Stepwise mutation of an antibody Fv against immunity protein 7

The target was immunity protein 7 of a polymorphic toxin system from Oryzihumus leptocrescens. Its binding site spread across several strands, their neighbouring loops and the C-terminal tail. All structures and binding effects described here were predicted by computation, and none was measured in a laboratory.

Target sequence: MPAGGHPDPTAYRAVEGRLRAATDRGAVLDDPSDTELLGLLEDIDAGEGSCLIVERLDDRSGQTYVQVLRTEADPGWEVEHRAGSPERHFHTVVGDIESAHHLVAGWALDRPDWLGSVPWTRVEFNP

Starting Fv: VH: EVKLVESGPELKKPGETVKISCKASGFYFGMVFVNWVKQAPGKGLKWMGWIKAATGILTYADDFKGRFAFSLETSASTAYLQINNLKNEDTATYFCARALRIDSALDYWGQGTTLTVSS VL: DIVMTQAPATLSVTPGDRVSLSCRASQSVGNALYWYQQKSHESPRLLLKYISFLQSGIPSRFSGSGSGSDFTLTINSVEPEDVGMYYCQNVSSTTMTFGGGTKLEIK

Computed backbone of the complex, before any changes:
Amino acid sequence: MPAGGHPDPTAYRAVEGRLRAATDRGAVLDDPSDTELLGLLEDIDAGEGSCLIVERLDDRSGQTYVQVLRTEADPGWEVEHRAGSPERHFHTVVGDIESAHHLVAGWALDRPDWLGSVPWTRVEFNP
Amino acid sequence: EVKLVESGPELKKPGETVKISCKASGFYFGMVFVNWVKQAPGKGLKWMGWIKAATGILTYADDFKGRFAFSLETSASTAYLQINNLKNEDTATYFCARALRIDSALDYWGQGTTLTVSS
Amino acid sequence: DIVMTQAPATLSVTPGDRVSLSCRASQSVGNALYWYQQKSHESPRLLLKYISFLQSGIPSRFSGSGSGSDFTLTINSVEPEDVGMYYCQNVSSTTMTFGGGTKLEIK
């Protein structure tokens, strides 16, 4: 944070809907903080699971989420996000936990710069 | 380590019922969709449908509506495939496989349960 | 309904060959197309997601390409361990459709 100021409130939307973060090792956190999301990714990086999904629960269809998968392939982190329907599903890969965390936390906390920070491939599903 | 362990081989007669189990370990069972896939001897893979582990909501592929039933025992992290009124054409290996989301790839598979139905 | 047709049904090759396995959809489909390998007496293993995205633990000699209704799995230099069945799969929220498979064998 810059000295003598505070973050512009309009740069960070208040989180209005409920979020649920879950890992494949059974951690479940509602409305996770930035730090809690990093902690889940750190557990995965240390070998405690391989997948984190964060879902917006106000979308009852379950079609609004971000998914992170730790892989042994290089690069080591797959990130996917879906914005309400299969037509808006995107996939990328990043090489480190900092990048994965940036994307997940940016998505979860509705930050302005995560979406443009990496190249996304749109996934097209058969209708 | 992610594992899906299926029950052992079955030998049955036509008209009988079989229940195949798929026990998950190494991951949170409530996070996934369990898919069932049939492979008849010498044949390819045929998707049978899925069941959502958290809720029990399910879908059957068209060819598997009727005699086939998916179910869960969530306290045991186990999914079941039941086949009623067995027919000779049910002779196959049955795989369970996990998908993290409804339309994602099948990233981990059970070892398969061989079912033989013969008179 | 979409039909996924794989050709050839059997492909006999010499180690070191570059081989291509065809997967054709009966109509144009998106890019949610997956490839699986099934070795003899084993369960299938996921090779590629989204046409070309190589999965963890899969050798770099495997690659995927294609769009629309025509897709290809390529093995740049076949090794004896690659013997087995190869399946493509198209996915939607309501159906998963496998191709009929291609058997890869060594001459």
């Amino acid at each position: 944070m810059p000295a003598g100021g505070h973050p512009d409130p309009t740069a960070y939307r208040a989180v209005e809907g409920r979020l649920r973060a879950a890992t494949d090792r059974g951690a479940v956190l509602d409305d996770p903080s930035d730090t809690e999301l990093l902690g889940l990714l750190e557990d995965i990086d240390a070998g405690e699971g391989s997948c984190l999904i964060v879902e917006r629960l106000d979308d009852r269809s379950g079609q609004t989420y971000v998914q992170v998968l730790r892989t042994e392939a290089d690069p080591g982190w797959e990130v996917e996000h879906r914005a309400g329907s299969p037509e808006r599903h995107f996939h990328t890969v990043v090489g480190d936990i900092e990048s994965a965390h940036h994307l997940v936390a940016g998505w979860a906390l509705d930050r302005p710069d995560w979406l443009g920070s990496v190249p996304w491939t749109r996934v097209e599903f058969n209708p | 380590e992610v594992k899906l362990v299926e029950s052992g081989p079955e030998l049955k007669k036509p008209g009988e019922t079989v229940k195949i189990s798929c026990k998950a370990s190494g991951f949170y069972f409530g996070m996934v969709f369990v898919n069932w896939v049939k492979q008849a001897p010498g044949k390819g893979l045929k998707w049978m449908g899925w069941i959502k582990a958290a809720t029990g909501i399910l879908t059957y592929a068209d060819d598997f509506k009727g005699r086939f039933a998916f179910s869960l025992e969530t306290s045991a992290s186990t999914a079941y495939l039941q086949i009623n009124n067995l027919k000779n054409e049910d002779t196959a290996t049955y795989f369970c496989a996990r998908a993290l989301r409804i339309d994602s790839a099948l990233d981990y598979w059970g070892q398969g349960t061989t079912l033989t139905v013969s008179s | 309904d979409i039909v996924m047709t794989q050709a050839p049904a059997t492909l006999s090759v010499t180690p070191g060959d570059r081989v291509s396995l065809s997967c054709r959809a009966s109509q144009s489909v998106g890019n949610a197309l997956y490839w699986y390998q099934q070795k003899s007496h084993e369960s299938p293993r996921l090779l590629l997601k989204y046409i070309s995205f190589l999965q963890s633990g899969i050798p770099s000699r495997f690659s995927g390409s294609g769009s629309g209704s025509d897709f290809t799995l390529t093995i740049n230099s076949v090794e004896p361990e690659d013997v087995g069945m190869y399946y493509c799969q198209n996915v939607s929220s309501t159906t998963m459709t496998f191709g009929g498979g291609t058997k890869l064998e060594i001459k």

HC and LC mark the binder's heavy and light chains, each numbered sequentially and not by an antibody scheme. Every variant was built from, and compared with, the parent sequence, meaning the best design up to that point.

The first variant combined LC Asn31Trp and LC Ser56Gln. LC Asn31, in CDR-L1, hydrogen-bonded to the backbone of target Arg122 and Glu124, and LC Ser56, in CDR-L2, to that of target Glu72. This variant was predicted to lose affinity. The glutamine still bonded to target Glu72, but the tryptophan lay against target Thr121 and Val123 without the asparagine's side-chain bonds. Their loss may have mattered, although neither mutation was tested alone.

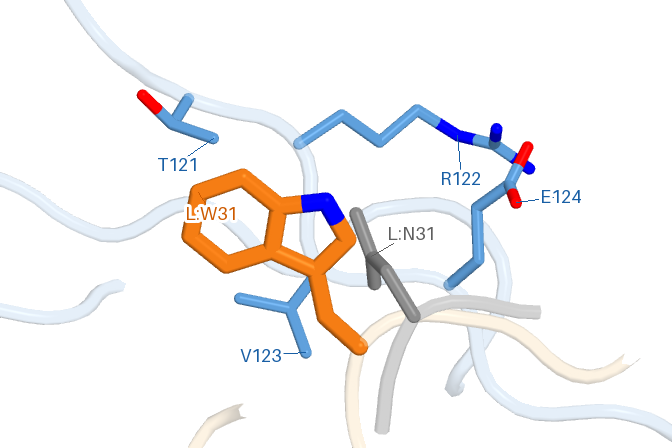
LC Asn31Trp beside target Thr121 to Glu124, with the old side chain in gray, the new one in orange and target residues in blue. The close-ups each come from a single predicted structure, whose polar contacts are dashed; the text counts only contacts that most of the models share.

HC Phe27Met, in CDR-H1, was paired with LC Phe53Trp, in CDR-L2. The former phenylalanine rested on target Asp24, and the latter on target Glu78, His91 and Val93. The resulting binder was a weaker predicted hit than the parent sequence. The methionine made only a backbone hydrogen bond with target Asp24, while the tryptophan exchanged target Glu78 for Thr92. Either replacement could have fitted less snugly.

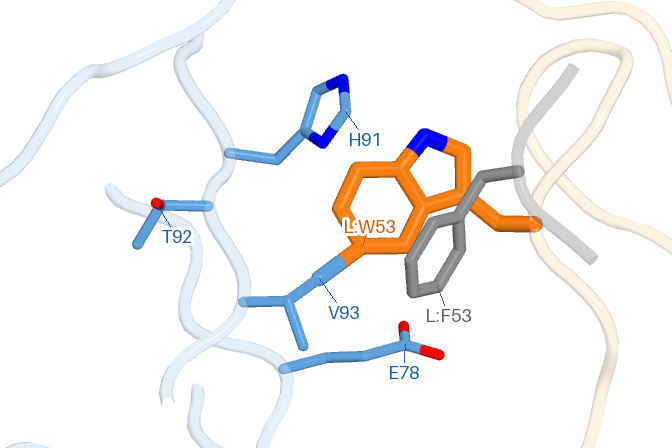
LC Phe53Trp with target Glu78, His91, Thr92 and Val93.

Next came HC Gly26Glu with LC Ser56Ala. The CDR-H1 glycine only grazed target Asp24 and Arg25, while the serine bonded to the backbone of target Glu72. This form was modelled to grip the target about as tightly as the parent sequence. The glutamate stayed peripheral and the alanine settled against target Thr71 and Glu72, suggesting that the serine's hydrogen bond was replaceable.

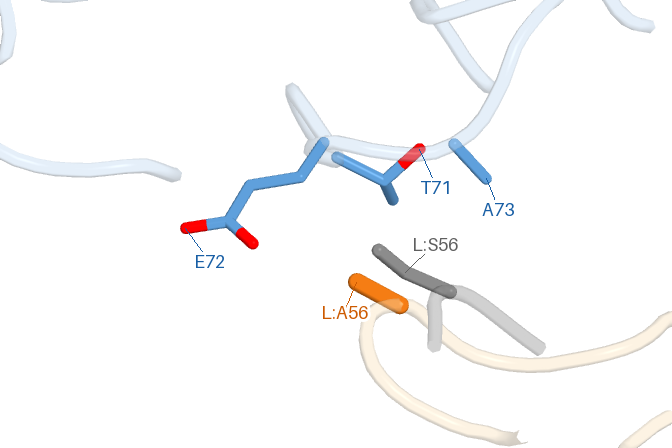
LC Ser56Ala with target Thr71, Glu72 and Ala73.

HC Phe27His and HC Asp103Tyr replaced the ring lying on target Asp24 and a CDR-H3 aspartate that formed a salt bridge with target Arg82 and touched target Phe125. The variant lost affinity in the prediction. Both new side chains made little contact, and the bridge disappeared. Gains elsewhere, including a salt bridge from HC Arg101 to target Glu55, apparently did not compensate.

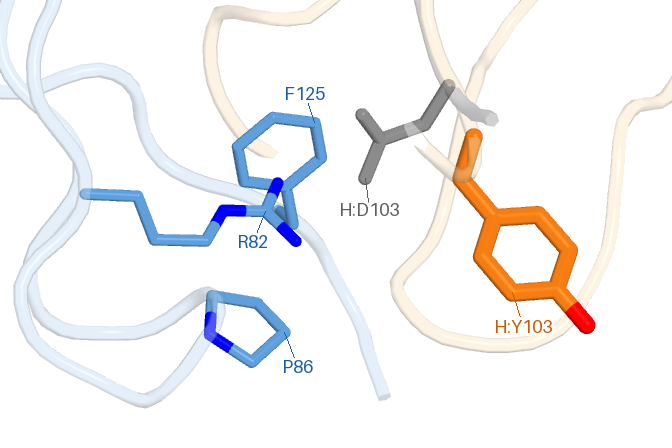
HC Asp103Tyr with target Arg82, Pro86 and Phe125.

LC Phe53His, made alone, changed the ring that covered target Glu78, His91 and Val93. This binder was computed to be a hit comparable to the parent sequence. The histidine stayed against target His91 and hydrogen-bonded to Glu78 but left Val93, so a polar gain may have balanced a hydrophobic loss.

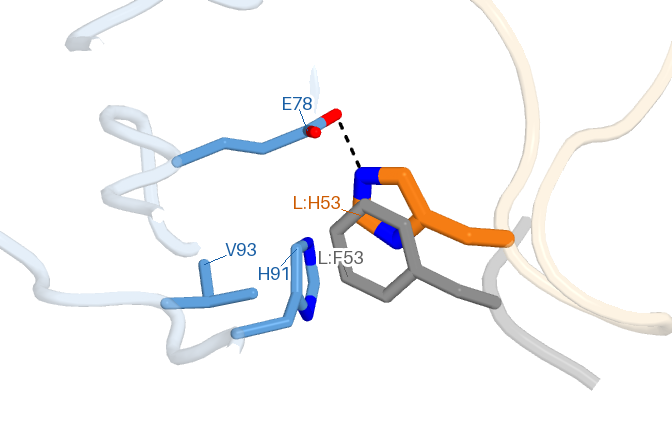
LC Phe53His with target Glu78, His91 and Val93.

LC Gly30Arg put a long, positive side chain in CDR-L1, where glycine had scarcely reached target Glu124 and Asn126. This form was expected to hold the target about as tightly as before. The arginine made a salt bridge with target Glu124, but LC Asn31 and LC Ala32 lost their backbone-to-backbone bonds to that residue. The new charge pair seemed to come at the expense of its neighbours.

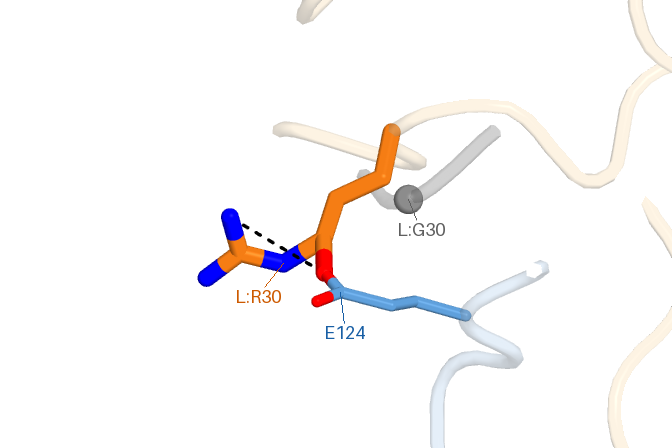
LC Gly30Arg with target Glu124.

LC Lys49Leu was combined with LC Ser92Gly. The lysine, a framework residue, formed salt bridges with target Glu78 and Glu80, whereas the CDR-L3 serine brushed target Asn126 and Pro127. Predicted affinity fell sharply, and the binder could not be placed reliably on the target, leaving no new contacts to interpret. Removing a positive charge from an acidic patch was a plausible cause, though glycine might also have loosened CDR-L3.

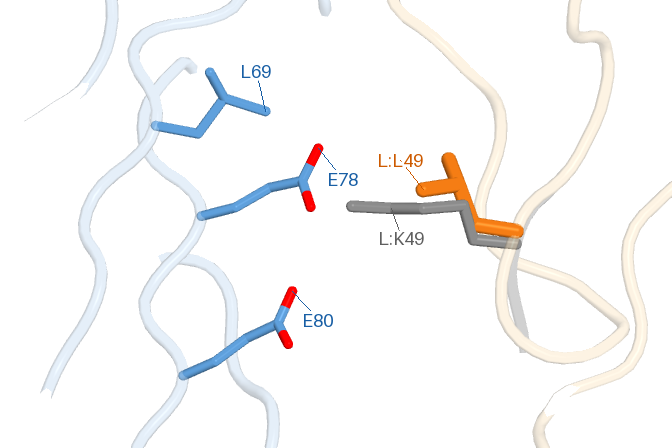
LC Lys49Leu, laid onto the pose of the parent sequence, with target Leu69, Glu78 and Glu80.

HC Gly26Val accompanied LC Tyr50Gln. The glycine sat at the rim of the site, while the CDR-L2 tyrosine hydrogen-bonded to target Glu80 and lay against target His91 and Val123. The binder emerged as a weaker predicted hit than the parent sequence. The valine made little contact, and the glutamine bonded to target His91 but no longer reached Glu80, which also lost its bridge to LC Lys49. The missing tyrosine was therefore the likelier cause.

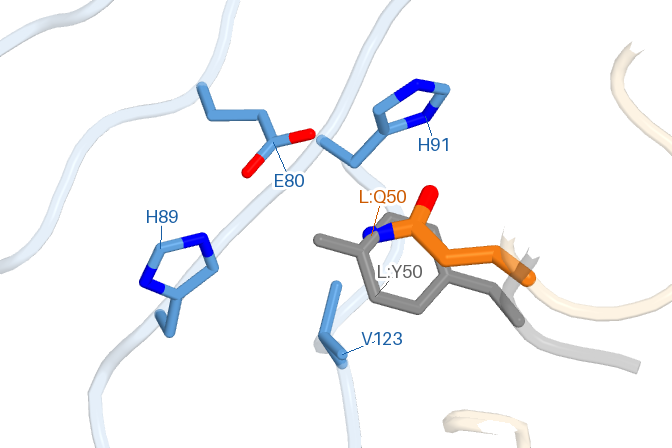
LC Tyr50Gln with target Glu80, His89, His91 and Val123.

HC Leu100Ile and LC Val91Ala altered CDR-H3 and CDR-L3 together. The leucine leaned on target Cys51, and the valine lightly touched target Phe125 and Asn126. This form was predicted to grip far less tightly. The isoleucine only skimmed target Cys51, Ile53 and Gln67, and the alanine remained marginal at target Phe125. Branching nearer the backbone may have spoiled the leucine's fit, but these small contact changes did not explain so large a loss.

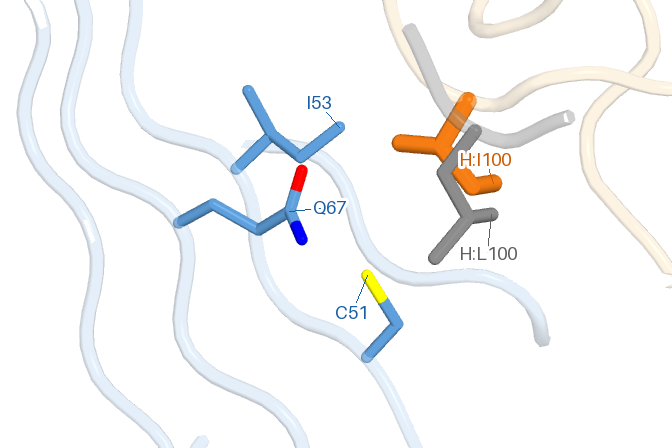
HC Leu100Ile with target Cys51, Ile53 and Gln67.

HC Arg101Tyr and HC Asp103Gln both lay in CDR-H3. The arginine bonded to the backbone of target Gly62 and rested on target Tyr65, and the aspartate paired with target Arg82. The variant roughly kept its predicted affinity. The tyrosine met target Tyr65, Gln67 and His89 and bonded to Glu80, while the glutamine bonded to target Arg82 and touched Pro86 and Phe125. The contacts did not reveal why this fuller interface brought no benefit.

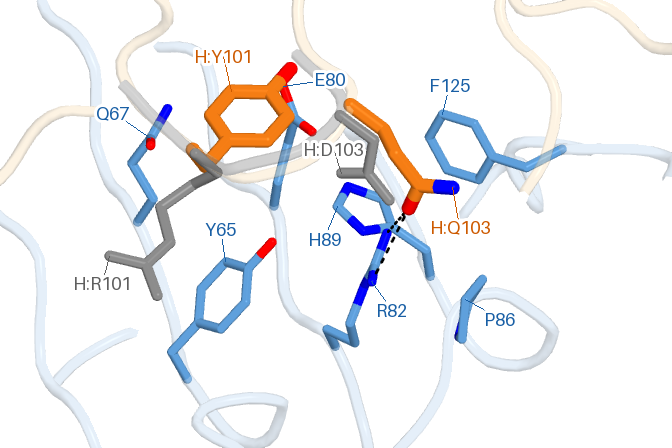
HC Arg101Tyr and HC Asp103Gln with target Tyr65, Gln67, Glu80, Arg82, Pro86, His89 and Phe125.

LC Lys49Asp reversed the charge of the residue bridging target Glu78 and Glu80. In the calculation, this binder was a weaker hit than the parent sequence. The aspartate sat close to both glutamates, and HC Tyr28 lost its hold on target Asp24 and Gly26. Repulsion had probably replaced attraction, and this single mutation supported the idea that the patch preferred a positive partner.

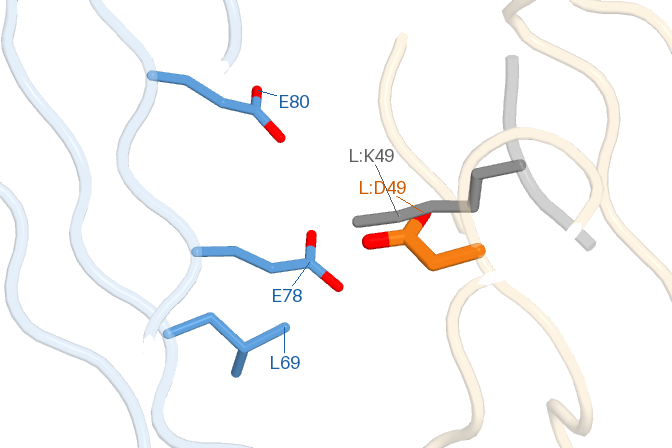
LC Lys49Asp with target Leu69, Glu78 and Glu80.

HC Arg101Gln shortened and neutralised the side chain that reached target Gly62 and Tyr65. This form was predicted to grip the target more tightly, and it became the parent sequence. The glutamine stayed on target Tyr65 and hydrogen-bonded to Gln67, although some contacts elsewhere lapsed, including the bridge from LC Lys49 to target Glu80. A smaller, uncharged side chain may have been easier to bury here.

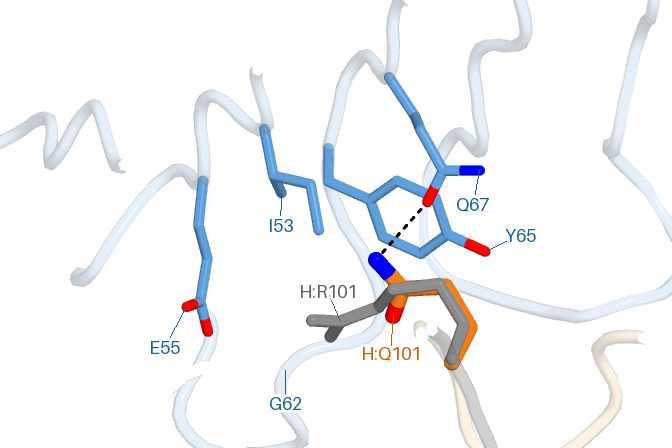
HC Arg101Gln with target Ile53, Glu55, Gly62, Tyr65 and Gln67.

On that background, HC Asp103Gln again replaced the aspartate contacting target Arg82 and Phe125. The variant gained predicted affinity, so both glutamines were carried forward. The new amide hydrogen-bonded to target Arg82 and lay against Pro86 and Phe125. Elsewhere, HC Lys52 bridged to target Glu55 and LC Lys49 regained target Glu80, while LC Ala32 and LC Asn90 lost hydrogen bonds to the target's tail. Glutamine probably helped by adding packing while keeping a polar link. The same mutation had brought no net gain beside HC Tyr101, so the choice at HC position 101 appeared to matter too.

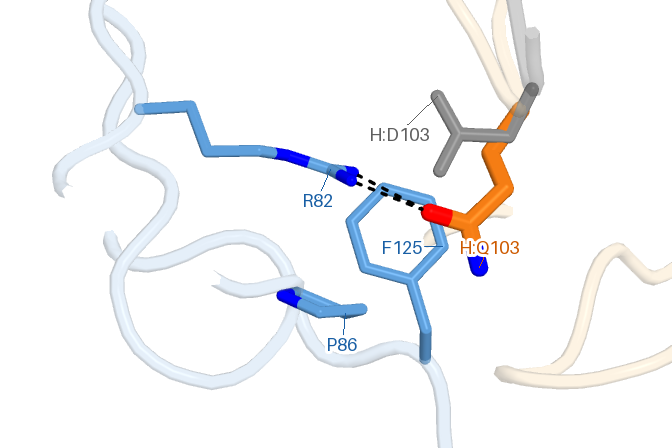
HC Asp103Gln with target Arg82, Pro86 and Phe125.

HC Met31Ile and LC Ala32Val were then introduced together. The CDR-H1 methionine touched target Thr23, Asp24 and Ile53, and the CDR-L1 alanine touched target Phe125. This binder was a stronger predicted hit than the parent sequence, and both mutations were kept. Each new residue retained the same partners, while LC Val29 and LC Asn90 picked up target Asn126 and the bridge from LC Lys49 to target Glu80 lapsed again. The branched side chains may have fitted more firmly, but neither could be credited separately.

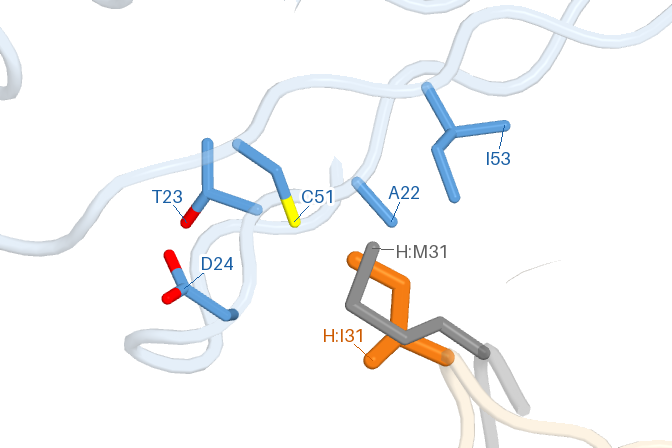
HC Met31Ile with target Ala22, Thr23, Asp24, Cys51 and Ile53.

The best design overall thus carried HC Met31Ile, HC Arg101Gln, HC Asp103Gln and LC Ala32Val. It was predicted to bind far better than the starting Fv, and its interface was modelled with confidence.

Final Fv: VH: EVKLVESGPELKKPGETVKISCKASGFYFGIVFVNWVKQAPGKGLKWMGWIKAATGILTYADDFKGRFAFSLETSASTAYLQINNLKNEDTATYFCARALQIQSALDYWGQGTTLTVSS VL: DIVMTQAPATLSVTPGDRVSLSCRASQSVGNVLYWYQQKSHESPRLLLKYISFLQSGIPSRFSGSGSGSDFTLTINSVEPEDVGMYYCQNVSSTTMTFGGGTKLEIK

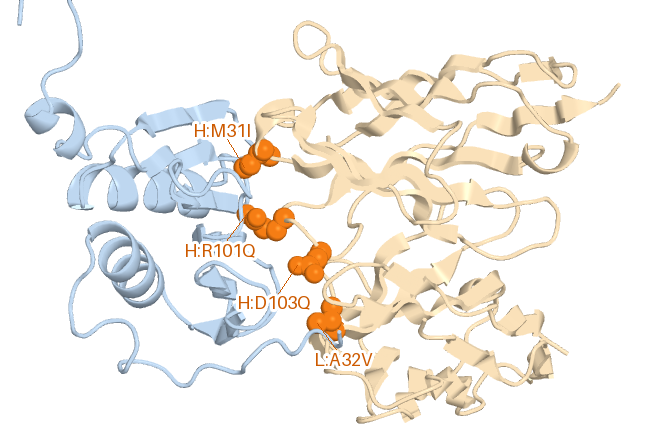
The final complex, with the target in pale blue, the binder in pale orange and the side chains that differ from the start as orange spheres.

Taken together, the predictions favoured a light chain offering a positive LC Lys49 to target Glu78, a hydrogen-bonding ring at LC Tyr50 to target Glu80, and a modest ring at LC position 53 to target His91. Along the target's tail, they favoured the small amide of LC Asn31 against the backbone and a compact hydrophobic residue, LC Val32, on Phe125. In the heavy chain, the preferred design placed HC Tyr28 and HC Ile31 around target Asp24, HC Leu100 on target Cys51, and neutral, polar glutamines at HC positions 101 and 103, facing target Tyr65 and Arg82 respectively.

The clearest thing to avoid was a negative charge at LC position 49. On the less direct evidence of paired mutations, the predictions also disfavoured leucine there, isoleucine at HC position 100, tyrosine at HC position 103, tryptophan at LC position 31 or 53, and the replacements tried for HC Phe27 and LC Tyr50. They generally favoured moderately sized side chains that preserved nearby polar links over added bulk.